Q: The target is a 2Fe-2S iron-sulfur cluster binding domain-containing protein from a Saprospiraceae bacterium.

Target sequence: MEWLTVYIRDKNQIDHAIQIPNEASYSLMELLKASELPILGTCGGMALCASCHIYVHSENILPGMKDAEELLLDSLVNSQTNSRLSCQIPVGDYLDQLIIEIADQ

Starting nanobody binder, numbered sequentially: QVQLVESGGGLVQAGGSLRLSCAASGIIVSDRVMAWYRQDPGKQRALVARIISDDGTKYDDSVKGRFTISRDNAKNTVHLQMNSLKPEDTAVYYCNAREMFEREGYWGQGTQVTVSS

Co-folded model of the target and the binder:
């Protein structure tokens, strides 16, 4: 099993380095939630919602946004050019050494 | 004042090696995300390699296995060892230093690497 390292600033402005398994059946949000850190809002990852909103601070090339993700992010007042919804990002090799910040809701 | 000074660029034949150095002042390299970027004419700067810690390195796929980023904390310097150079590696290489969760940082002035066939 291959492990990936992700660097995270959580909602409380605390920085973490976590290890996640490289399992393509999961989304990034699901593995962040499984890390037991206080890093996610109320979204269970089943539907698009703002609680899985993150800022990507690193150069990783992630899978492109689908129209629904883009529309939701466009509706958020705190959305930025580096915004993604973590529930919409499948786990894959491209996540290794990713640097993200949990967006405040 | 933060200053990043690159050196070690030049002309080299394909298959050769170069070692780029970035001497930093006004920051401590072990406290920053340090990186090397390249710029081709008319394009945006692209990441070549970055280092957060000895185990926290990332490389562009095209250089993986050929280039190694490292830092010398005692000399406050970051290096890029460039082996098995190809003509496609020809570019201006820039040293970059930033905070992990900041988009902006400090840039050096760049050093030219030219690889002839």
């Amino acid at each position: 099993m291959e492990w990936l390292t992700v660097y995270i600033r959580d909602k409380n402005q605390i920085d973490h380095a976590i290890q996640i398994p490289n399992e393509a059946s999961y989304s990034l949000m699901e593995l962040l939630k499984a890390s037991e850190l206080p890093i996610l809002g109320t979204c269970g990852g089943m539907a698009l919602c703002a609680s899985c909103h993150i800022y990507v601070h690193s150069e990783n090339i992630l899978p492109g946004m689908k129209d629904a993700e883009e529309l939701l992010l466009d509706s958020l007042v705190n959305s930025q050019t580096n915004s993604r919804l973590s529930c919409q990002i499948p786990v894959g090799d491209y996540l290794d050494q990713l640097i993200i910040e949990i967006a405040d809701q | 004042q933060v200053q990043l000074v690159e050196s070690g660029g030049g002309l080299v034949q394909a298959g050769g090696s170069l070692r780029l150095s970035c001497a930093a002042s006004g920051i401590i390299v072990s406290d920053r995300v340090m990186a090397w970027y390249r710029q081709d004419p008319g394009k945006q700067r692209a990441l070549v390699a970055r280092i957060i810690s000895d185990d926290g390195t990332k490389y562009d796929d095209s250089v993986k296995g050929r280039f190694t980023i490292s830092r010398d904390n005692a000399k406050n310097t970051v290096h890029l060892q460039m082996n098995s150079l190809k003509p496609e590696d020809t570019a201006v290489y820039y040293c970059n230093a930033r905070e992990m969760f900041e988009r902006e940082g400090y840039w050096g002035q760049g050093t030219q690497v030219t690889v002839s066939s």

A: The structures and binding effects here, however plausible, are computed rather than measured.

Q: Does G56L/F101D hurt the binder's binding?

A: Yes, it is predicted to hurt badly against the starting design, our reference. The binder's Phe101, in CDR3, packs against the target's Ile8, Arg9, Asp15, His57, Ile99 and Ile100, while Gly56, in CDR2, grazes target Tyr7 and Gln97. The candidate has no reliable pose. Aspartate probably suits that partly greasy patch poorly, but leucine could also contribute.

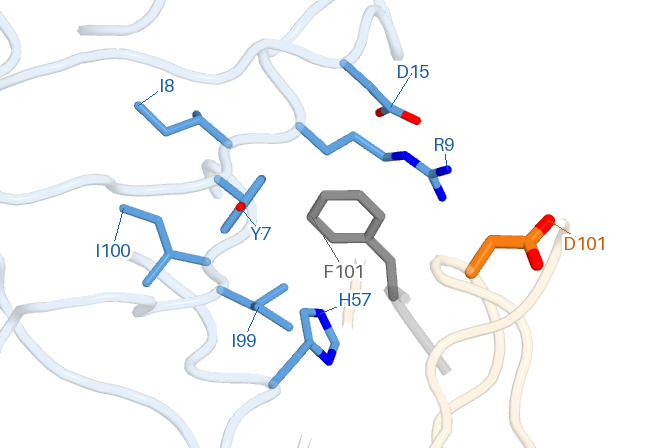
F101D laid onto the reference pose near target Arg9, His57 and Ile99, with the old side chain gray, the new one orange and target residues blue. Here and below, any dashes link polar atoms that lie close in one sampled model; a bond that most other predictions lack is treated as absent in the text.

Q: How does G56Q/F101V stack up against the reference?

A: Far behind in predicted binding, with no convincing pose. Valine is hydrophobic but may be too short to replace the ring, and glutamine adds bulk where glycine lies close to the target. Their effects cannot be separated.

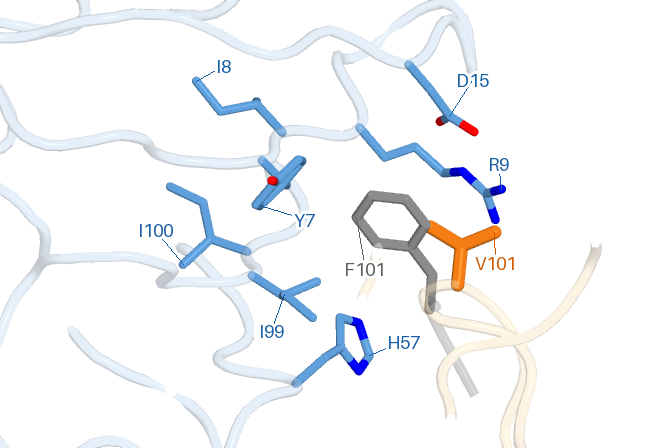
F101V laid onto the reference pose near target Ile8, Arg9 and His57.

Q: Should R50Y/I52P go into affinity maturation?

A: No; it seems to undermine modelled binding severely. In CDR2, the binder's Arg50 forms a salt bridge with target Glu59 and a hydrogen bond to the backbone of target Gln97, while Ile52 rests on target Tyr7 and Ile99. No dependable pose remains, perhaps because tyrosine removes the charge or proline distorts the backbone.

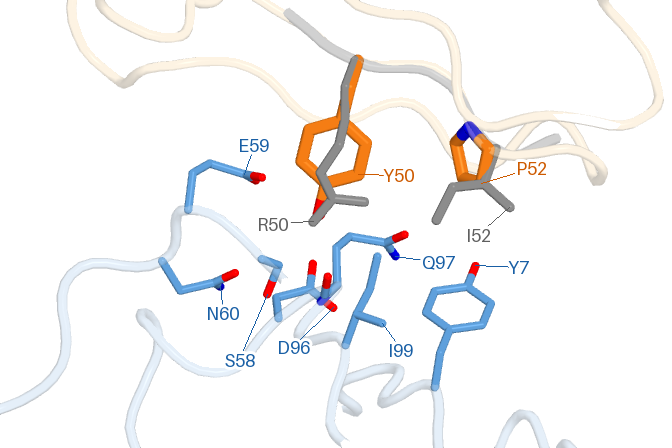
R50Y/I52P laid onto the reference pose near target Tyr7, Glu59, Gln97 and Ile99.

Q: Does S53P/K58R weaken binding?

A: Yes, predicted binding falls and the pose becomes uncertain. In CDR2, the binder's Ser53 has no steady contact, whereas Lys58 lies against target Glu59, Asn60 and Gln97. Arginine keeps the charge, so its broader tip or the proline's rigidity may be responsible.

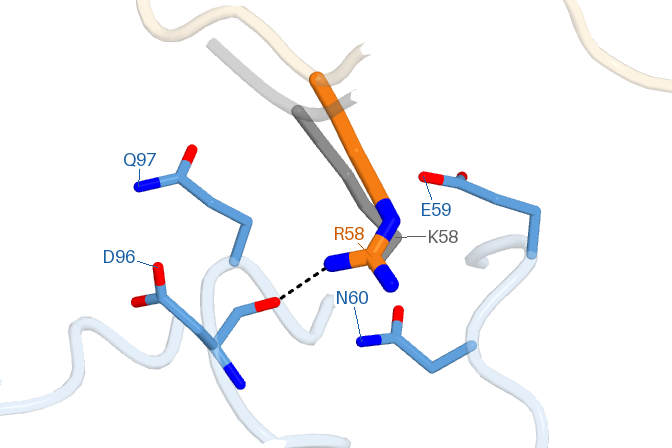
K58R with target Glu59, Asn60 and Gln97.

Q: How does D31E compare with the reference?

A: Roughly level in the predictions, so it is not kept. Neither acid at this CDR1 position holds on to the target. A hydrogen bond appears between binder Arg103 and target Thr81, without evident benefit.

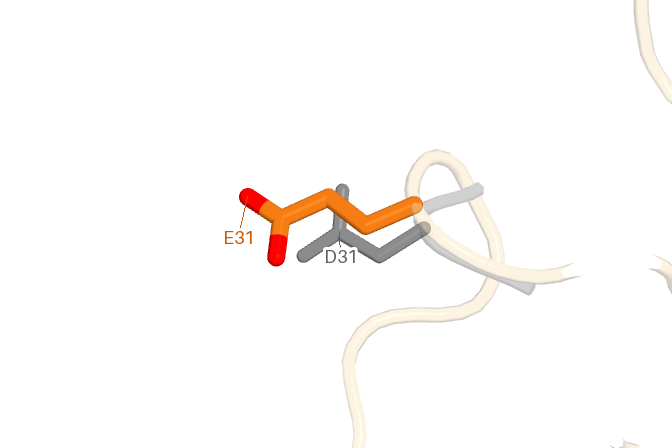
D31E, with no target residue close enough to draw.

Q: Should T57I/E102N be carried forward?

A: Yes; it is expected to boost binding and becomes the reference. The binder's CDR2 position 57 only brushes target Gln97, before and after. In CDR3, Glu102 had no steady contact, but Asn102 lightly meets target His57, and neighbouring Arg103 now packs against that histidine. Shedding a negative charge may help against an acidic target, though neither substitution is isolated.

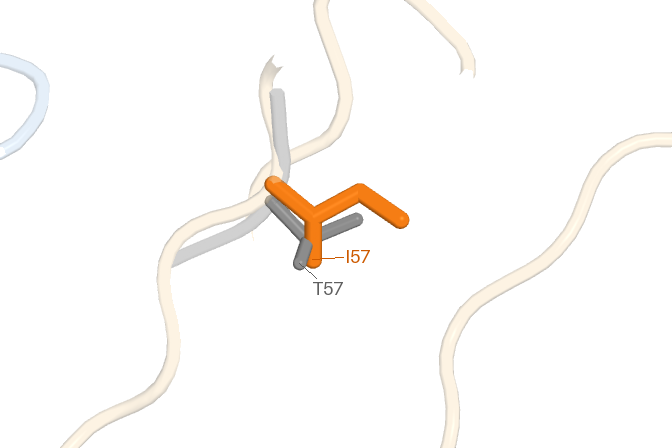
T57I, with no target residue in drawing range.

Q: Does D31E hurt on this new background?

A: No, predicted binding is essentially unchanged, and the reference stands. The binder's side chain lengthens, keeps its charge and still finds no steady partner.

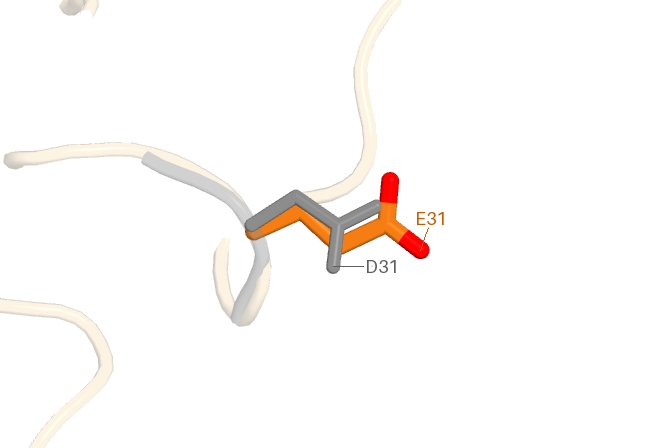
D31E, with no target residue near enough to show.

Q: Where does K58Q/R98Y stand against the reference?

A: Far behind, by prediction, with no trustworthy pose. The binder's Lys58 sits against target Glu59 and Gln97, and Arg98, in CDR3, hydrogen-bonds to the backbone of target His57. Both replacements remove positive charge near an acidic loop, and either could be costly.

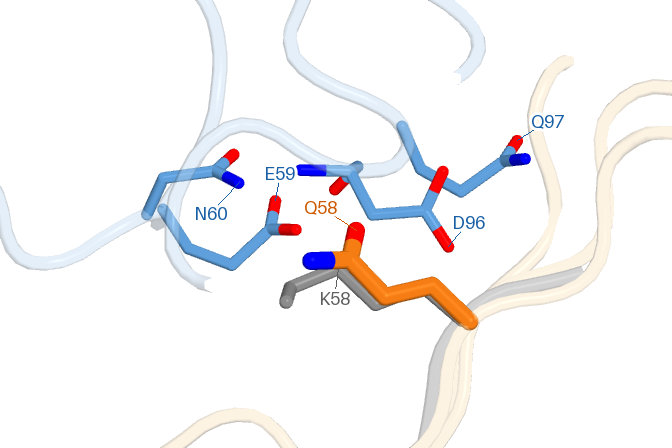
K58Q laid onto the reference pose near target Glu59, Asn60 and Gln97.

Q: Does R50Q/F101T belong in affinity maturation?

A: No; computed binding drops sharply and the binder cannot be placed reliably. Glutamine cannot reproduce Arg50's salt bridge to target Glu59, and threonine offers little of Phe101's broad packing surface. Either loss might suffice.

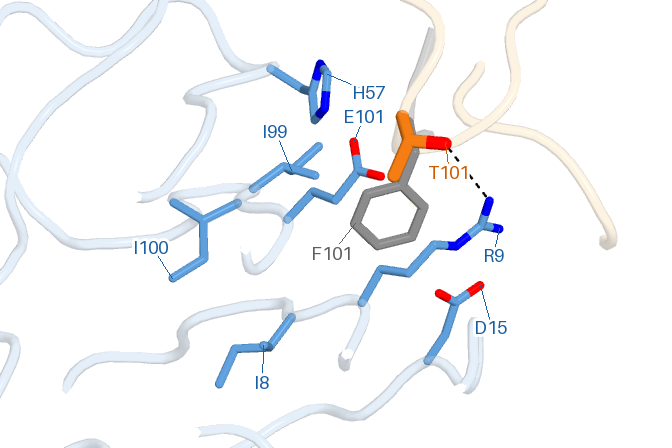
F101T with target Arg9, Asp15, His57 and Ile99.

Q: Does I52T hurt binding?

A: No, it is predicted to help, and this candidate becomes the reference. The binder's Ile52 packed on target Tyr7 and Ile99. Threonine gives up Ile99 but keeps Tyr7 and hydrogen-bonds to it. Binder Asp54 also gains a hydrogen bond and packing with that tyrosine, and Phe101 now reaches it. A smaller, polar side chain apparently lets the binder close around Tyr7.

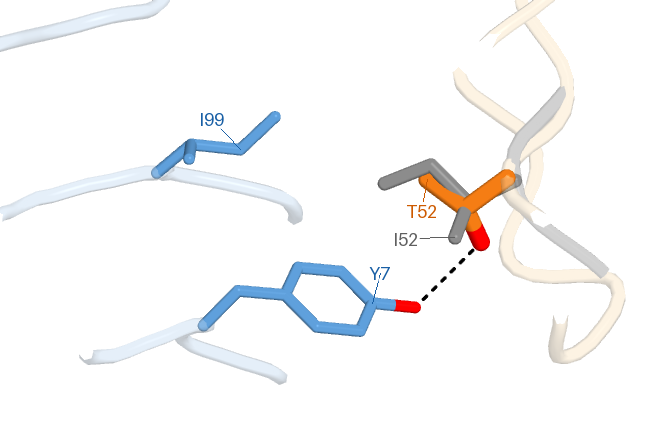
I52T with target Tyr7 and Ile99.

Q: How does R50Y/M100I measure up?

A: Far behind the reference in modelled binding, without a credible pose. Here the binder's Arg50 hydrogen-bonds to target Asn60 as well as holding Glu59 and Gln97, and Met100, in CDR3, lies on target Tyr7 and Ile99. Tyrosine forfeits the salt bridge, and branched isoleucine may fit less well than flexible methionine.

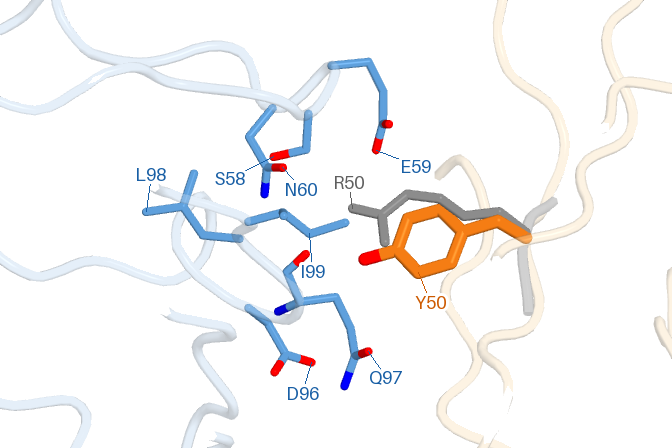
R50Y laid onto the reference pose near target Glu59, Asn60 and Gln97.

Q: Should V33L/S53P be taken forward?

A: Yes; it seems to strengthen predicted binding and is the new reference. In CDR1, the binder's Val33 had no steady contact, while the longer leucine just reaches target Ile99. Position 53 stays out of contact, but binder Lys58 gains a salt bridge to target Glu59. Proline might steady CDR2, though the credit cannot be divided. Its acceptance here hints that K58R caused the earlier S53P/K58R setback, albeit on another background.

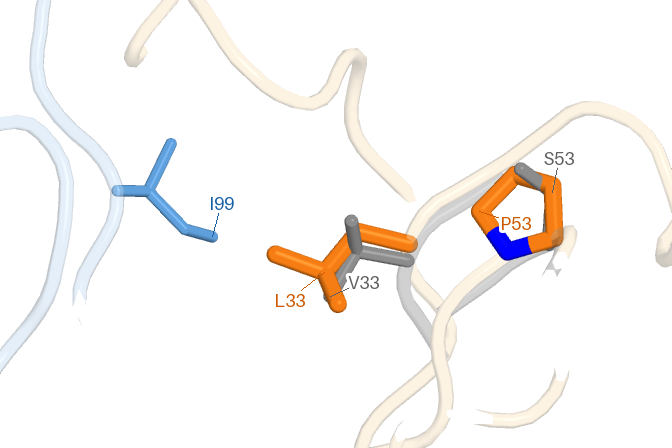
V33L/S53P with target Ile99.

Q: Is L33F/R50T harmful to binding?

A: Yes, the predicted loss is large, and no clear pose emerges. Threonine is short and neutral, unlikely to replace the binder's Arg50 at target Glu59 and Gln97. Phenylalanine may also crowd the spot where Leu33 skims target Ile99.

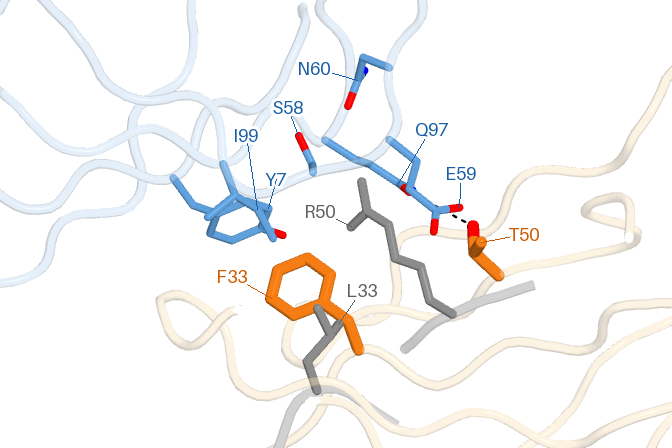
L33F/R50T with target Tyr7, Glu59, Gln97 and Ile99.

Q: How does L33V/G56E fare against the reference?

A: Far behind in computed binding, with the pose unresolved. Valine presumably gives up the light touch on target Ile99, but earlier references carried it and bound in the models. Suspicion therefore leans toward glutamate, which adds bulk and charge where the binder's Gly56 passes target Tyr7 and Gln97.

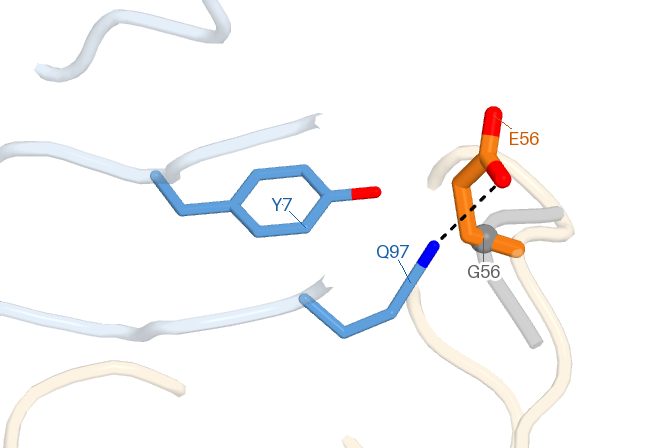
G56E with target Tyr7 and Gln97.

Q: Should F101L go into affinity maturation?

A: No; it is predicted to undermine binding greatly. The binder's leucine still packs on target Arg9 and His57, but loses the ring's contacts with Tyr7, Ile8, Asp15, Ile99 and Ile100. Because this substitution comes alone, it suggests that hydrophobicity is not enough and the ring's size and flatness matter.

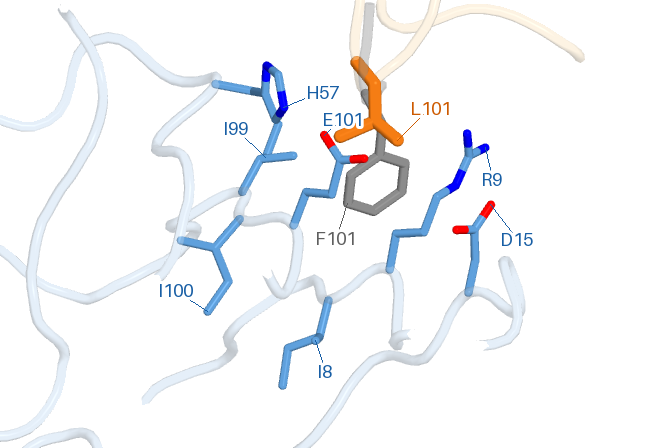
F101L with target Ile8, Arg9, Asp15, His57, Ile99 and Ile100.

Q: Does G56V/K58I impair binding?

A: Yes, heavily in the predictions, leaving no reliable pose. Isoleucine cannot keep the salt bridge from binder Lys58 to target Glu59, and valine may crowd target Tyr7 and Gln97 or strain the CDR2 turn.

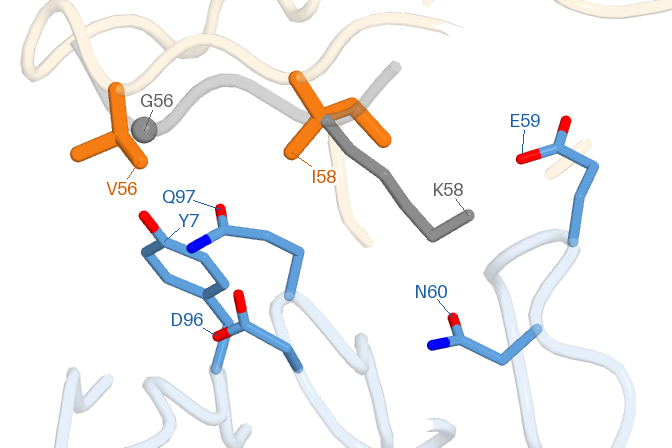
G56V/K58I with target Tyr7, Glu59 and Gln97.

Q: How does R32K stack up against the reference?

A: About level in predicted binding, so the reference stays. This binder CDR1 position keeps its positive charge and has no steady target contact with either residue.

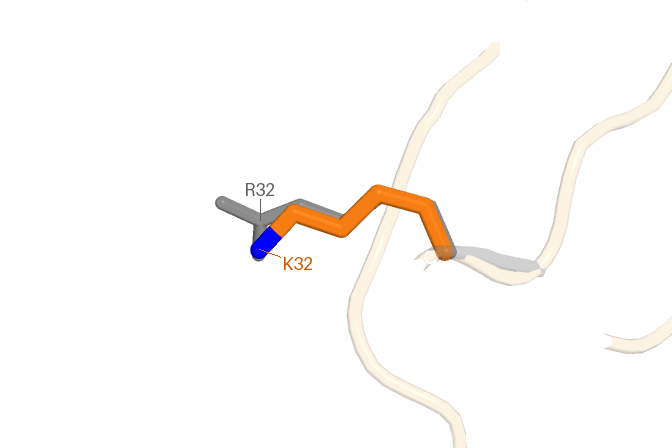
R32K, with no target residue close enough to appear.

Q: Which design is best overall?

A: The one carrying V33L/I52T/S53P/T57I/E102N. Its predicted binding is far better than the start's, and its modelled interface is moderately confident.

Final sequence: QVQLVESGGGLVQAGGSLRLSCAASGIIVSDRLMAWYRQDPGKQRALVARITPDDGIKYDDSVKGRFTISRDNAKNTVHLQMNSLKPEDTAVYYCNAREMFNREGYWGQGTQVTVSS

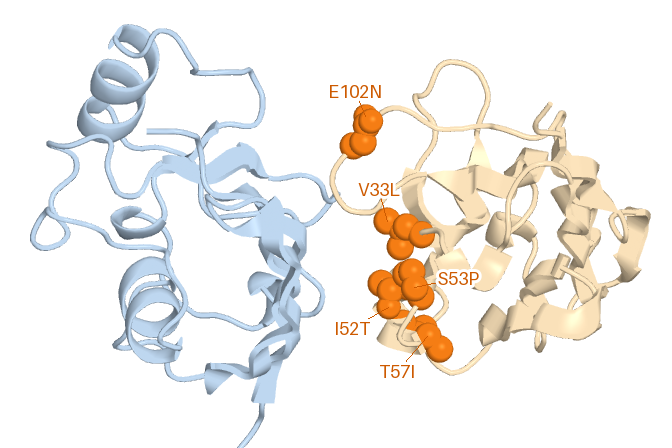
The final complex, with the target pale blue, the binder pale orange and side chains that differ from the start as orange spheres.

Q: What does this target want from a binder?

A: The predictions favor a broad aromatic ring at binder position 101, spanning the target patch around Ile8, Arg9, His57 and Ile99, with Met100 alongside. Around target Tyr7 they favor small hydrogen-bonding side chains, the binder's Thr52 and Asp54. At target Glu59 they favor positive charge from Arg50 and Lys58, with framework Leu47 packing nearby, while Arg98 holds the backbone of target His57. The binder's Leu33 with Pro53, and Ile57 with Asn102, are favored as pairs, and conservative swaps at 31 and 32 make little predicted difference.

The models argue most directly against shrinking the binder's Phe101. Replacing its Arg50, Lys58 or Gly56 also looks best avoided: every such candidate lost ground, although each carried a second substitution.